# Mutating a nanobody against the AbiEi antitoxin C-terminal domain-containing protein from Bacteroidota

Target: MRMNEQTLRQQILSSENDTIFFRNDFPQYHPESVGRILTDLTEKGELVRISSGIYVKPRMSRFGPIMPSIEHIVKAISIRDKAQILPSGETALNALGLSTQVPMSYSFLTTGSARKLAIGKRQVTLKRGVPRNFAYKTQLIALIVQALRCLGEPNVSPKELEQIQRLVIKESDRQALICDVQIMPGWMKKIIKPMIK

Starting nanobody, numbered sequentially along the chain: EVQLQASGGGLVQAGGSLRLSCAASGSIHRILQMAWYRQSPGKERELVAKSLFGLTTYADSVKGRFTISNDAAKNTVDLQMNSLKPEDTAVYYCNADVGVTRGSGMVYADVWGQGTQVTVSS

Backbone model:
């Protein structure tokens, strides 16, 4: 029992900074031992709990722990979940440069488990998406669909269209763009189709 | 004024590795997208890898061999190139879509770095 707990502590402490740990990543150890060790390391400041059963090993600075970026954490979770992720809502607007505000709340669609994360004062929500959200060949069109959905058809401004057009023109995979436009919602297709020709 | 500086190119044997680095400098409010392109003699410039809000895209010809990564603290984006082949020989260019503050608003600009030569010998 004591030897098993020391081994688990060393495994966690020897891990690279920015590593994400799930409580269920340690099936070779007793569940109550895993819980005690994760709680103890969190209380000692070696880990940060960001959700039920999810912990981060932060980088340490002279001013305390430095958390990895939201993008890093969400990417690590998506890999662990064997899931695709996609910014949604105002996060998608920010990702395309359609919003300049620094968000305190982030939203993503996932093909995996829905989750809520707390990373300092910022909130991150992973919501289950539908298959259509993940059917696009380009990440650009997938993001544009989320951004346009957030804005709503009557509210899309000329300035927002100019920025979207700049990004569409830069997309090098023209065949993927053509395919992706065909499966966009109808009103979005009307907006984007002229940009790819 | 925003500038991109690419470095890390050189001559390498097939199967070898190189790491390219692109550093951004100037009055930068944010970087929206960073990318690496390459151009072989007699061919058009092609995308190699890009990162848009951390979402990465790779050309099929380099997928699994190249990795794009960024360091927000240093305003750099790197391209780790492994298992290099003679057909990877090209001038590599970094590119960024950069937001700068102009008066009371923000303007996005498409900025290109100078090329860096990568030569892979068989």
């Amino acid at each position: 029992m004591r030897m098993n707990e020391q081994t688990l502590r060393q495994q966690i402490l020897s891990s690279e900074n920015d590593t994400i740990f799930f409580r269920n990543d340690f099936p070779q150890y007793h569940p109550e031992s895993v819980g005690r060790i994760l709680t103890d390391l969190t209380e000692k400041g070696e880990l940060v709990r960001i959700s039920s059963g999810i912990y981060v090993k932060p980088r340490m600075s002279r001013f305390g722990p430095i958390m990895p970026s939201i993008e890093h954490i969400v990417k690590a979770i998506s890999i662990r979940d064997k899931a695709q992720i996609l910014p949604s809502g105002e996060t998608a607007l920010n990702a395309l440069g359609l919003s300049t505000q620094v968000p305190m709340s982030y939203s993503f669609l996932t093909t995996g488990s829905a989750r809520k994360l707390a990373i300092g004062k910022r909130q991150v929500t992973l919501k289950r998406g539908v298959p259509r959200n993940f059917a696009y060949k380009t990440q650009l069109i997938a993001l544009i669909v989320q951004a346009l959905r957030c804005l709503g058809e009557p509210n899309v401004s000329p300035k927002e269209l100019e920025q979207i057009q700049r990004l569409v023109i830069k997309e090098s995979d023209r065949q993927a763009l053509i395919c992706d436009v065909q499966i966009m919602p109808g009103w979005m297709k009307k907006i984007i189709k002229p940009m790819i020709k | 004024e925003v500038q991109l500086q690419a470095s890390g190119g050189g001559l390498v044997q097939a199967g070898g590795s190189l790491r390219l680095s692109c550093a951004a400098s100037g009055s930068i409010h944010r970087i929206l997208q960073m990318a690496w392109y390459r151009q072989s003699p007699g061919k058009e410039r092609e995308l190699v890898a890009k990162s848009l809000f951390g979402l990465t895209t790779y050309a099929d010809s380099v997928k699994g061999r190249f990795t794009i990564s960024n360091d927000a603290a240093k305003n750099t984006v790197d391209l780790q190139m492994n298992s290099l082949k003679p057909e990877d020989t090209a001038v590599y260019y970094c590119n960024a879509d950069v937001g700068v503050t102009r008066g009371s608003g923000m303007v996005y600009a498409d900025v290109w770095g100078q090329g860096t030569q990568v030569t892979v010998s068989s």

Nothing here is measured: all structures and effects on binding are a model's predictions.

## Arginine 30 to lysine, glycine 99 to glutamine

Problem: Binder Arg30 lies against target Asn94 and hydrogen-bonds to its backbone, while Gly99 has no steady partner. How do lysine and glutamine compare?

Solution: The modelled interface deteriorates, so the starting design remains the parent, the best so far. Lys30 adds a hydrogen bond to Asn94, but Gln99 only grazes target Gly97, and binder Leu32 loses target Leu96. That lost hydrophobic contact may outweigh the gains.

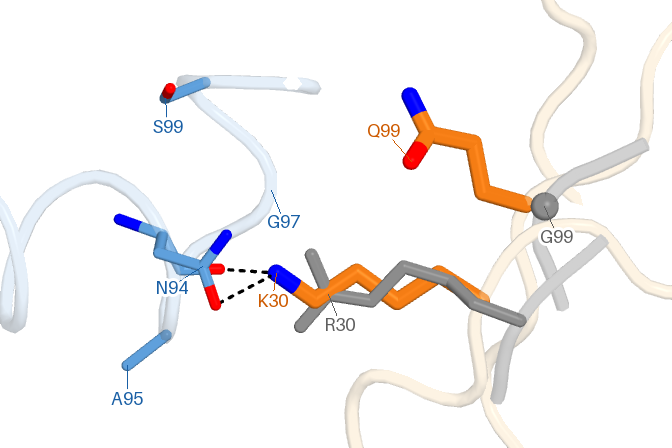
Arginine 30 to lysine and glycine 99 to glutamine near target Asn94 and Gly97, with old side chains gray, new ones orange and target residues blue. Here and below, any dashes link polar atoms that lie close in one sampled model; the text counts only contacts that most of the models share.

## Threonine 56 to tryptophan, alanine 109 to valine

Problem: Binder Thr56 hydrogen-bonds through its backbone to target Gln139, and Ala109 brushes target Arg166. What do larger side chains do here?

Solution: The mutations are predicted to be neutral and are not kept. Trp56 loses the bond and just reaches target Lys75, while Val109 still only brushes Arg166. The added bulk apparently finds little to grip.

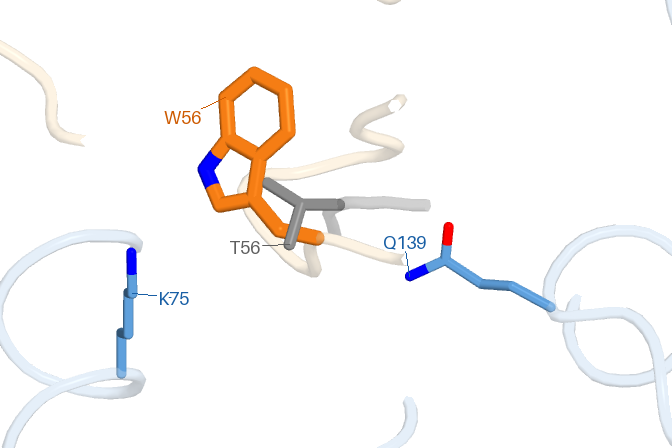
Threonine 56 to tryptophan, with target Lys75 and Gln139.

## Phenylalanine 53 to valine, tyrosine 108 to phenylalanine

Problem: Binder Phe53, in CDR2, touches target Glu71, Pro87, Thr91, Ala95, Tyr106 and Phe108. Binder Tyr108, in CDR3, meets target Gly97. What follows if both shrink?

Solution: This variant is inferior by the score. Val53 retains only Ala95, while the new phenylalanine adds target Gln163. Valine may give up the ring's contacts without offering a hydrogen bond in return.

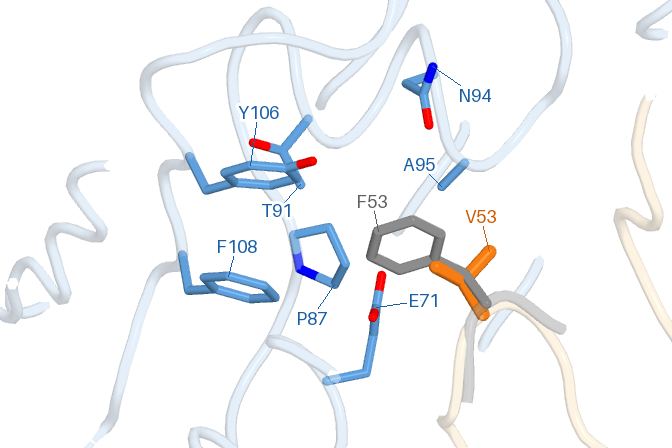
Phenylalanine 53 to valine, with target Pro87, Ala95 and Phe108.

## Phenylalanine 53 to serine, methionine 106 to isoleucine, tyrosine 108 to histidine

Problem: Binder Phe53 covers the patch around target Ala95, Met106 touches target Thr100, and Tyr108 touches target Gly97. How does this triple variant fare?

Solution: The modelled interface improves greatly, making this the parent. Ser53 hydrogen-bonds to the Ala95 backbone, Ile106 keeps Thr100, His108 moves to target Gln163, and binder Leu32 reaches target Leu167. A small polar residue may let CDR2 settle better, though no mutation is isolated.

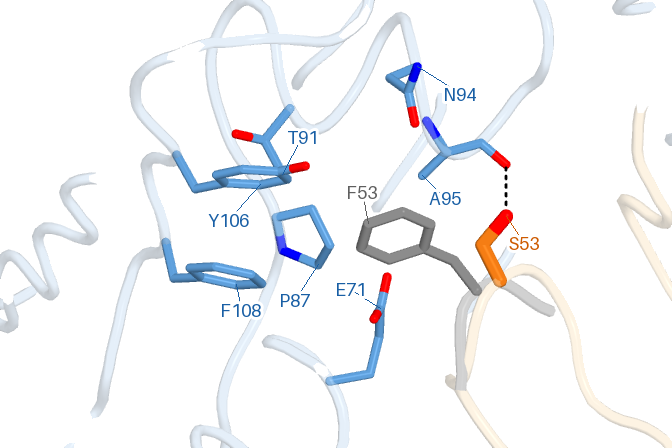
Phenylalanine 53 to serine, with target Pro87, Ala95 and Phe108.

## Leucine 52 to tryptophan, aspartate 110 to phenylalanine

Problem: Binder Leu52 lightly contacts target Ala95, Leu96, Leu140, Leu143 and Leu167. Asp110 forms a salt bridge with target Lys170. What happens with aromatics at both positions?

Solution: The predicted effect is strongly negative, and the model cannot place the binder reliably. Tryptophan may crowd the leucine patch, and phenylalanine has no charge to pair with Lys170.

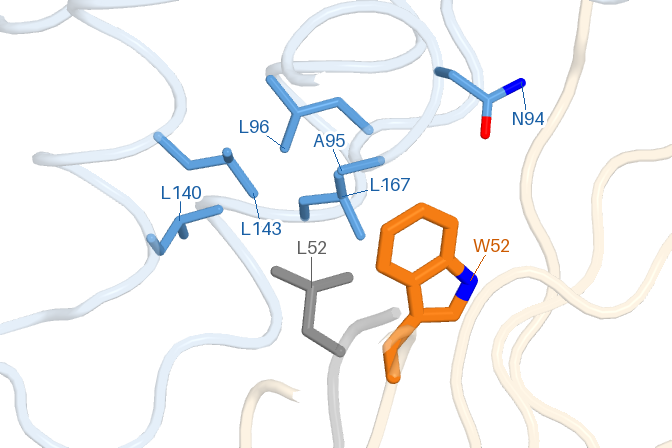
Leucine 52 to tryptophan, laid over the parent's pose, with target Leu140, Leu143 and Leu167.

## Leucine 32 to isoleucine, serine 53 to threonine

Problem: Binder Leu32, in CDR1, touches target Leu96, Gly97 and Leu167, and Ser53 bonds to the backbone of target Ala95. What do β-branched replacements do?

Solution: They are predicted to impair binding severely. Ile32 loses Leu167, but Thr53 keeps its bond and binder His108 gains one to Gly97. These modest shifts do not explain so large a drop.

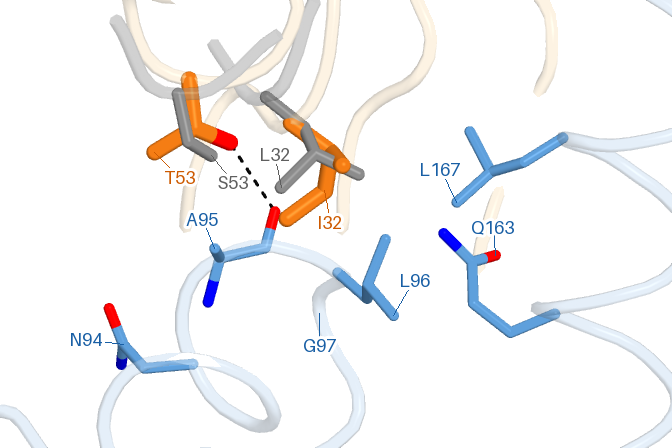
Leucine 32 to isoleucine and serine 53 to threonine, with target Ala95, Leu96 and Leu167.

## Leucine 32 to isoleucine, asparagine 95 to aspartate, aspartate 110 to glycine

Problem: Binder Leu32 touches target Leu96, Gly97 and Leu167. Asn95 grazes target Lys170, the salt-bridge partner of Asp110. What if the charge moves to 95, alongside isoleucine at 32?

Solution: The modelled interface deteriorates. Asp95 takes over Lys170, but Gly110 has no steady contact, Ile32 loses Leu167, and binder Asp97 loses its bridge to target Arg166. Trading two salt bridges for one is a plausible cost.

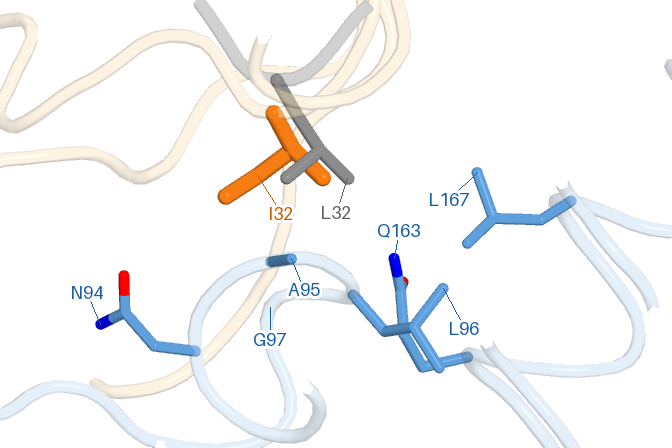
Leucine 32 to isoleucine, with target Leu96, Gly97 and Leu167.

## Leucine 52 to proline, aspartate 97 to glutamate

Problem: Binder Leu52 skirts the target's leucine patch, and Asp97 pairs with target Arg166. How do proline and a longer acid fare?

Solution: The variant is far inferior by the score and has no dependable docking position. Proline could distort CDR2, and glutamate could misplace the charge.

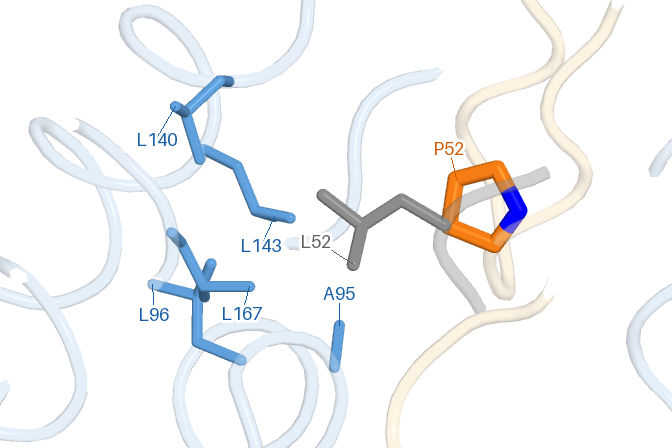
Leucine 52 to proline, laid over the parent's pose, with target Leu140, Leu143 and Leu167.

## Leucine 32 to phenylalanine, serine 53 to asparagine, threonine 56 to glutamate

Problem: Binder Leu32 meets target Leu96, Gly97 and Leu167, while Ser53 and Thr56 hydrogen-bond to target Ala95 and Gln139, respectively. What if all three grow?

Solution: The combination is predicted to be highly deleterious, leaving the binder's placement uncertain. Crowding at 32 or 53 seems likelier than at 56, where the tryptophan variant was neutral.

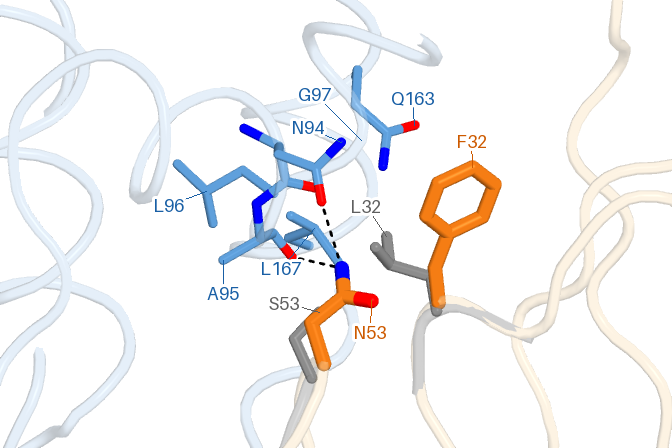
Leucine 32 to phenylalanine and serine 53 to asparagine, with target Ala95, Leu96 and Leu167.

## Arginine 30 to lysine, glycine 99 to glutamine

Problem: Binder Arg30 now makes two hydrogen bonds to target Asn94, and Gly99 still lacks a partner. What does this pair of mutations do in the current parent?

Solution: This time it is predicted to improve binding, and the variant becomes the parent. Lys30 keeps both bonds, Gln99 bonds to the backbone of target Gly97, and binder His29 bonds to that of target Thr100. The intervening mutations may have brought these backbone partners within reach.

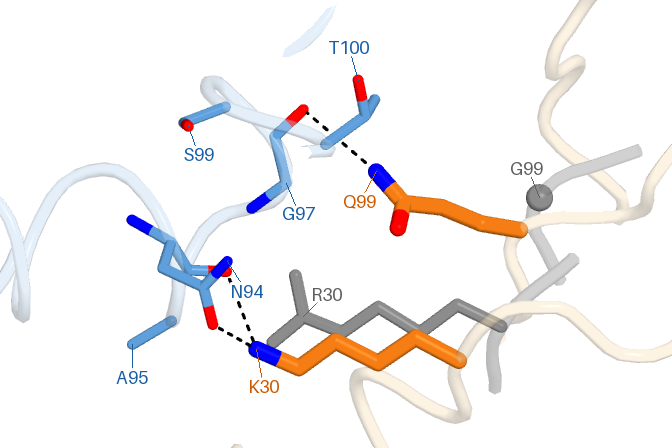
Arginine 30 to lysine and glycine 99 to glutamine, with target Asn94, Gly97 and Thr100.

## Lysine 30 to histidine, lysine 50 to arginine, leucine 52 to phenylalanine

Problem: Binder Lys30 bonds to target Asn94, Lys50 pairs with target Glu171, and Leu52 rests against target Leu140 and Leu143. What is the effect of replacing all three?

Solution: The modelled interface deteriorates sharply, with no convincing arrangement of the complex. Histidine may fall short of Asn94, or the bulkier residues at 50 and 52 may not fit.

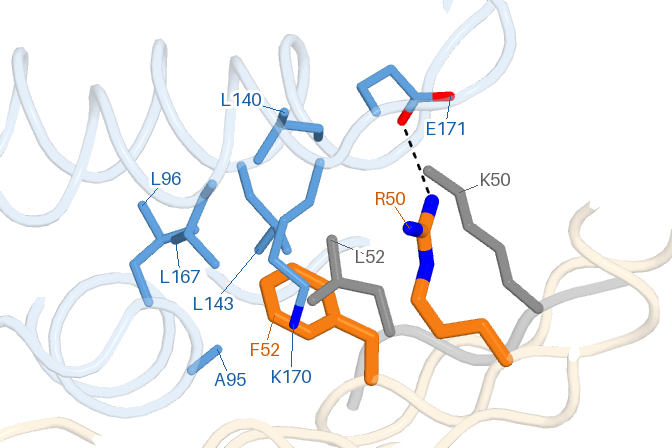
Leucine 52 to phenylalanine and lysine 50 to arginine, with target Leu140, Leu143 and Glu171.

## Threonine 57 to valine, aspartate 110 to glutamate

Problem: Binder Thr57 brushes target Gln139, and Asp110 pairs with target Lys170. How do two conservative mutations fare?

Solution: The predicted effect is strongly negative, and no reliable pose emerges. Valine removes a hydroxyl beside Gln139 and glutamate lengthens the acid, so either may upset a polar contact.

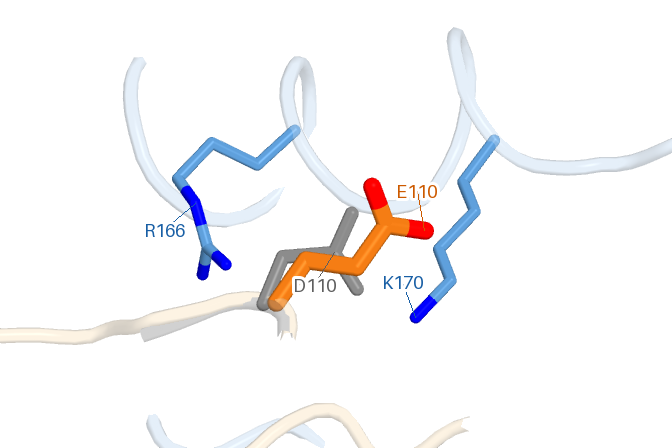
Aspartate 110 to glutamate, laid over the parent's pose, with target Arg166 and Lys170.

## Lysine 30 to arginine, serine 53 to asparagine

Problem: Binder Lys30 bonds to target Asn94, and Ser53 to the backbone of target Ala95. What happens when arginine returns together with asparagine?

Solution: By the score, this variant is far inferior. Arg30 keeps both bonds, but Asn53 loses its own, and binder Leu52 leaves target Leu140. Since earlier parents carried arginine, asparagine is the likelier cause.

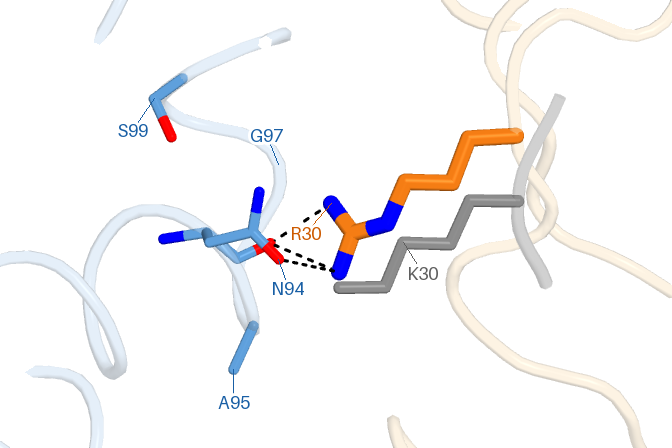
Lysine 30 to arginine, with target Asn94 and Ala95.

## Leucine 52 to proline, serine 53 to asparagine

Problem: Binder Leu52 touches target Leu140 and Leu143, and Ser53 bonds to target Ala95. What if these neighbors change together?

Solution: Predicted binding is badly impaired, and the model settles on no trustworthy placement. Both mutations appear in earlier losing variants, suggesting that this stretch of CDR2 is sensitive to shape.

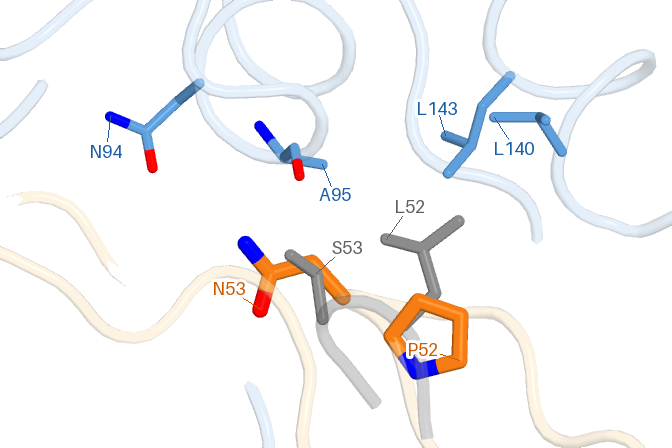
Leucine 52 to proline and serine 53 to asparagine, laid over the parent's pose, with target Ala95, Leu140 and Leu143.

## Leucine 32 to valine, glycine 54 to valine

Problem: Binder Leu32 touches target Leu96 and Gly97, while Gly54 makes no lasting contact. What does valine do at each?

Solution: The pair is predicted to be beneficial and gives the next parent. Val32 keeps both partners, and Val54 reaches target Glu71, Ile85, Pro87 and Phe108, much of the patch binder Phe53 once covered. This largely hydrophobic contact may outweigh the bonds that binder Lys30 and Ser53 lose to the target backbone, though neither valine is tested alone.

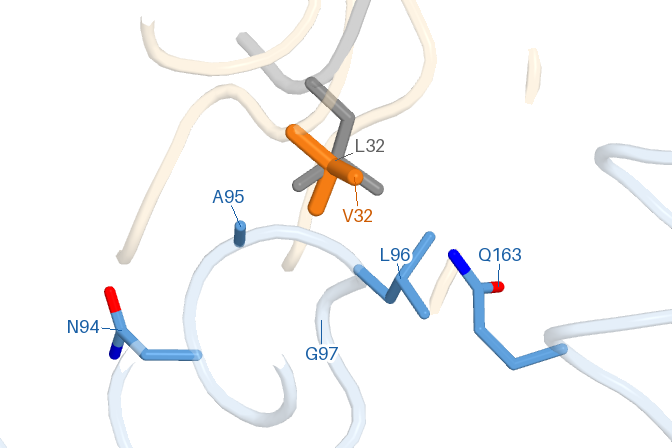
Leucine 32 to valine, with target Leu96 and Gly97.

## Threonine 57 to serine, aspartate 97 to alanine

Problem: Binder Thr57 now hydrogen-bonds to target Gln139. Asp97 engages target Gln163, Arg166 and Leu167. What does trimming both do?

Solution: The mutations are predicted to be strongly deleterious, and the docking becomes uncertain. Serine retains a hydroxyl, but alanine can form neither the Arg166 salt bridge nor the side-chain bond to Gln163, probably the greater loss.

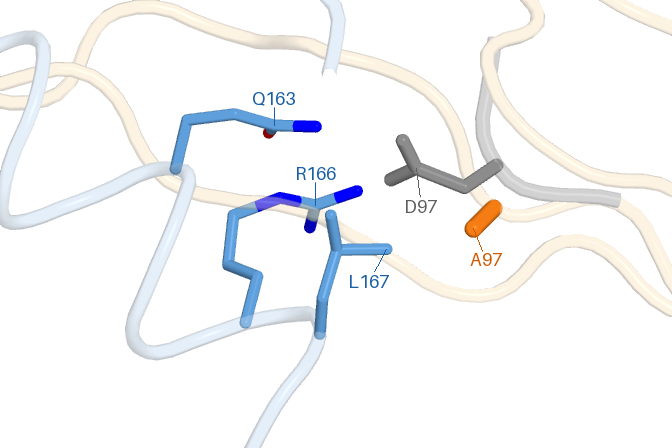
Aspartate 97 to alanine, laid over the parent's pose, with target Gln163, Arg166 and Leu167.

## Glutamine 99 to proline, histidine 108 to phenylalanine

Problem: Binder Gln99 hydrogen-bonds to the backbone of target Gly97 and Ser99, and His108 to target Gly97 and Gln163. How do nonpolar replacements compare?

Solution: The predicted effect is negative, so the parent stays. Pro99 has no steady contact. The phenylalanine still touches Gly97 and Gln163 and gains a backbone bond to target Arg166, but histidine's bonds vanish. Binder His29 also loses target Thr100. The thinner polar network likely explains the decline.

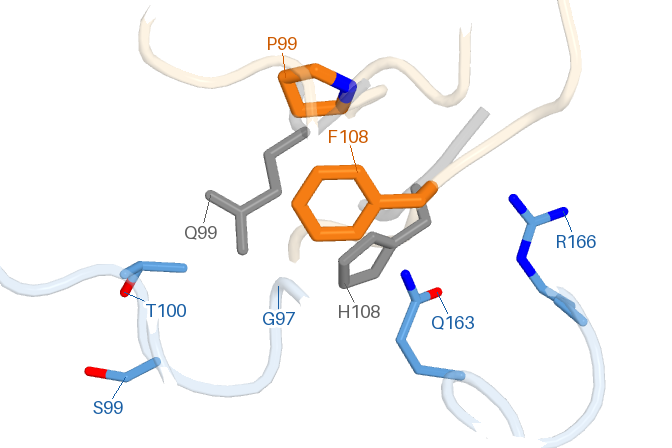
Histidine 108 to phenylalanine and glutamine 99 to proline, with target Gly97, Ser99 and Gln163.

## The final design and what the target wants

The best design is the variant with two new valines. It carries Lys30, Val32, Ser53, Val54, Gln99, Ile106 and His108, and is far superior to the start by the score, with a confidently predicted interface.

Final sequence: EVQLQASGGGLVQAGGSLRLSCAASGSIHKIVQMAWYRQSPGKERELVAKSLSVLTTYADSVKGRFTISNDAAKNTVDLQMNSLKPEDTAVYYCNADVQVTRGSGIVHADVWGQGTQVTVSS

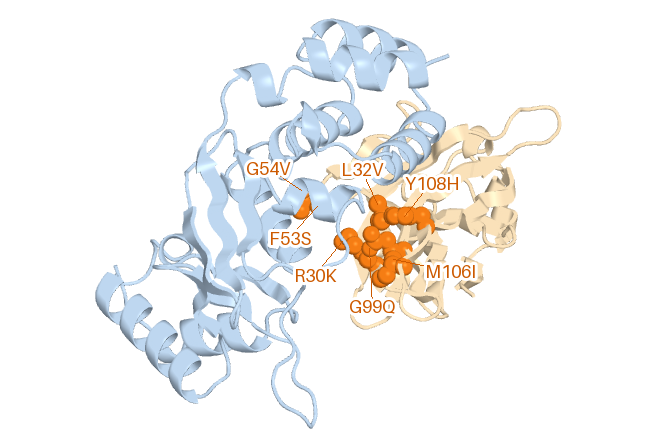
The final complex, with the target pale blue, the binder pale orange and side chains that differ from the start as orange spheres.

The predictions favor aliphatic binder residues on the target's hydrophobic surfaces: Val32 at Leu96, Leu52 at Leu143, and Val54 and Leu55 around Pro87, with a small serine at 53 beside Ala95. They also favor complementary charges, with binder Asp97, Asp110 and Lys50 facing target Arg166, Lys170 and Glu171, respectively. Hydrogen bonds from binder His29, Lys30, Gln99 and His108 hold the target stretch from Asn94 to Thr100, while Thr56 and Thr57 hold Gln139.

Because mutations come in groups, the warnings are inferences. The predictions disfavor aromatics or proline at binder position 52, asparagine, threonine or valine at 53, removing or lengthening the acids at 97 and 110, and nonpolar replacements for Gln99 and His108. Context matters too, since the same mutations at 30 and 99 lose in one parent and win in another.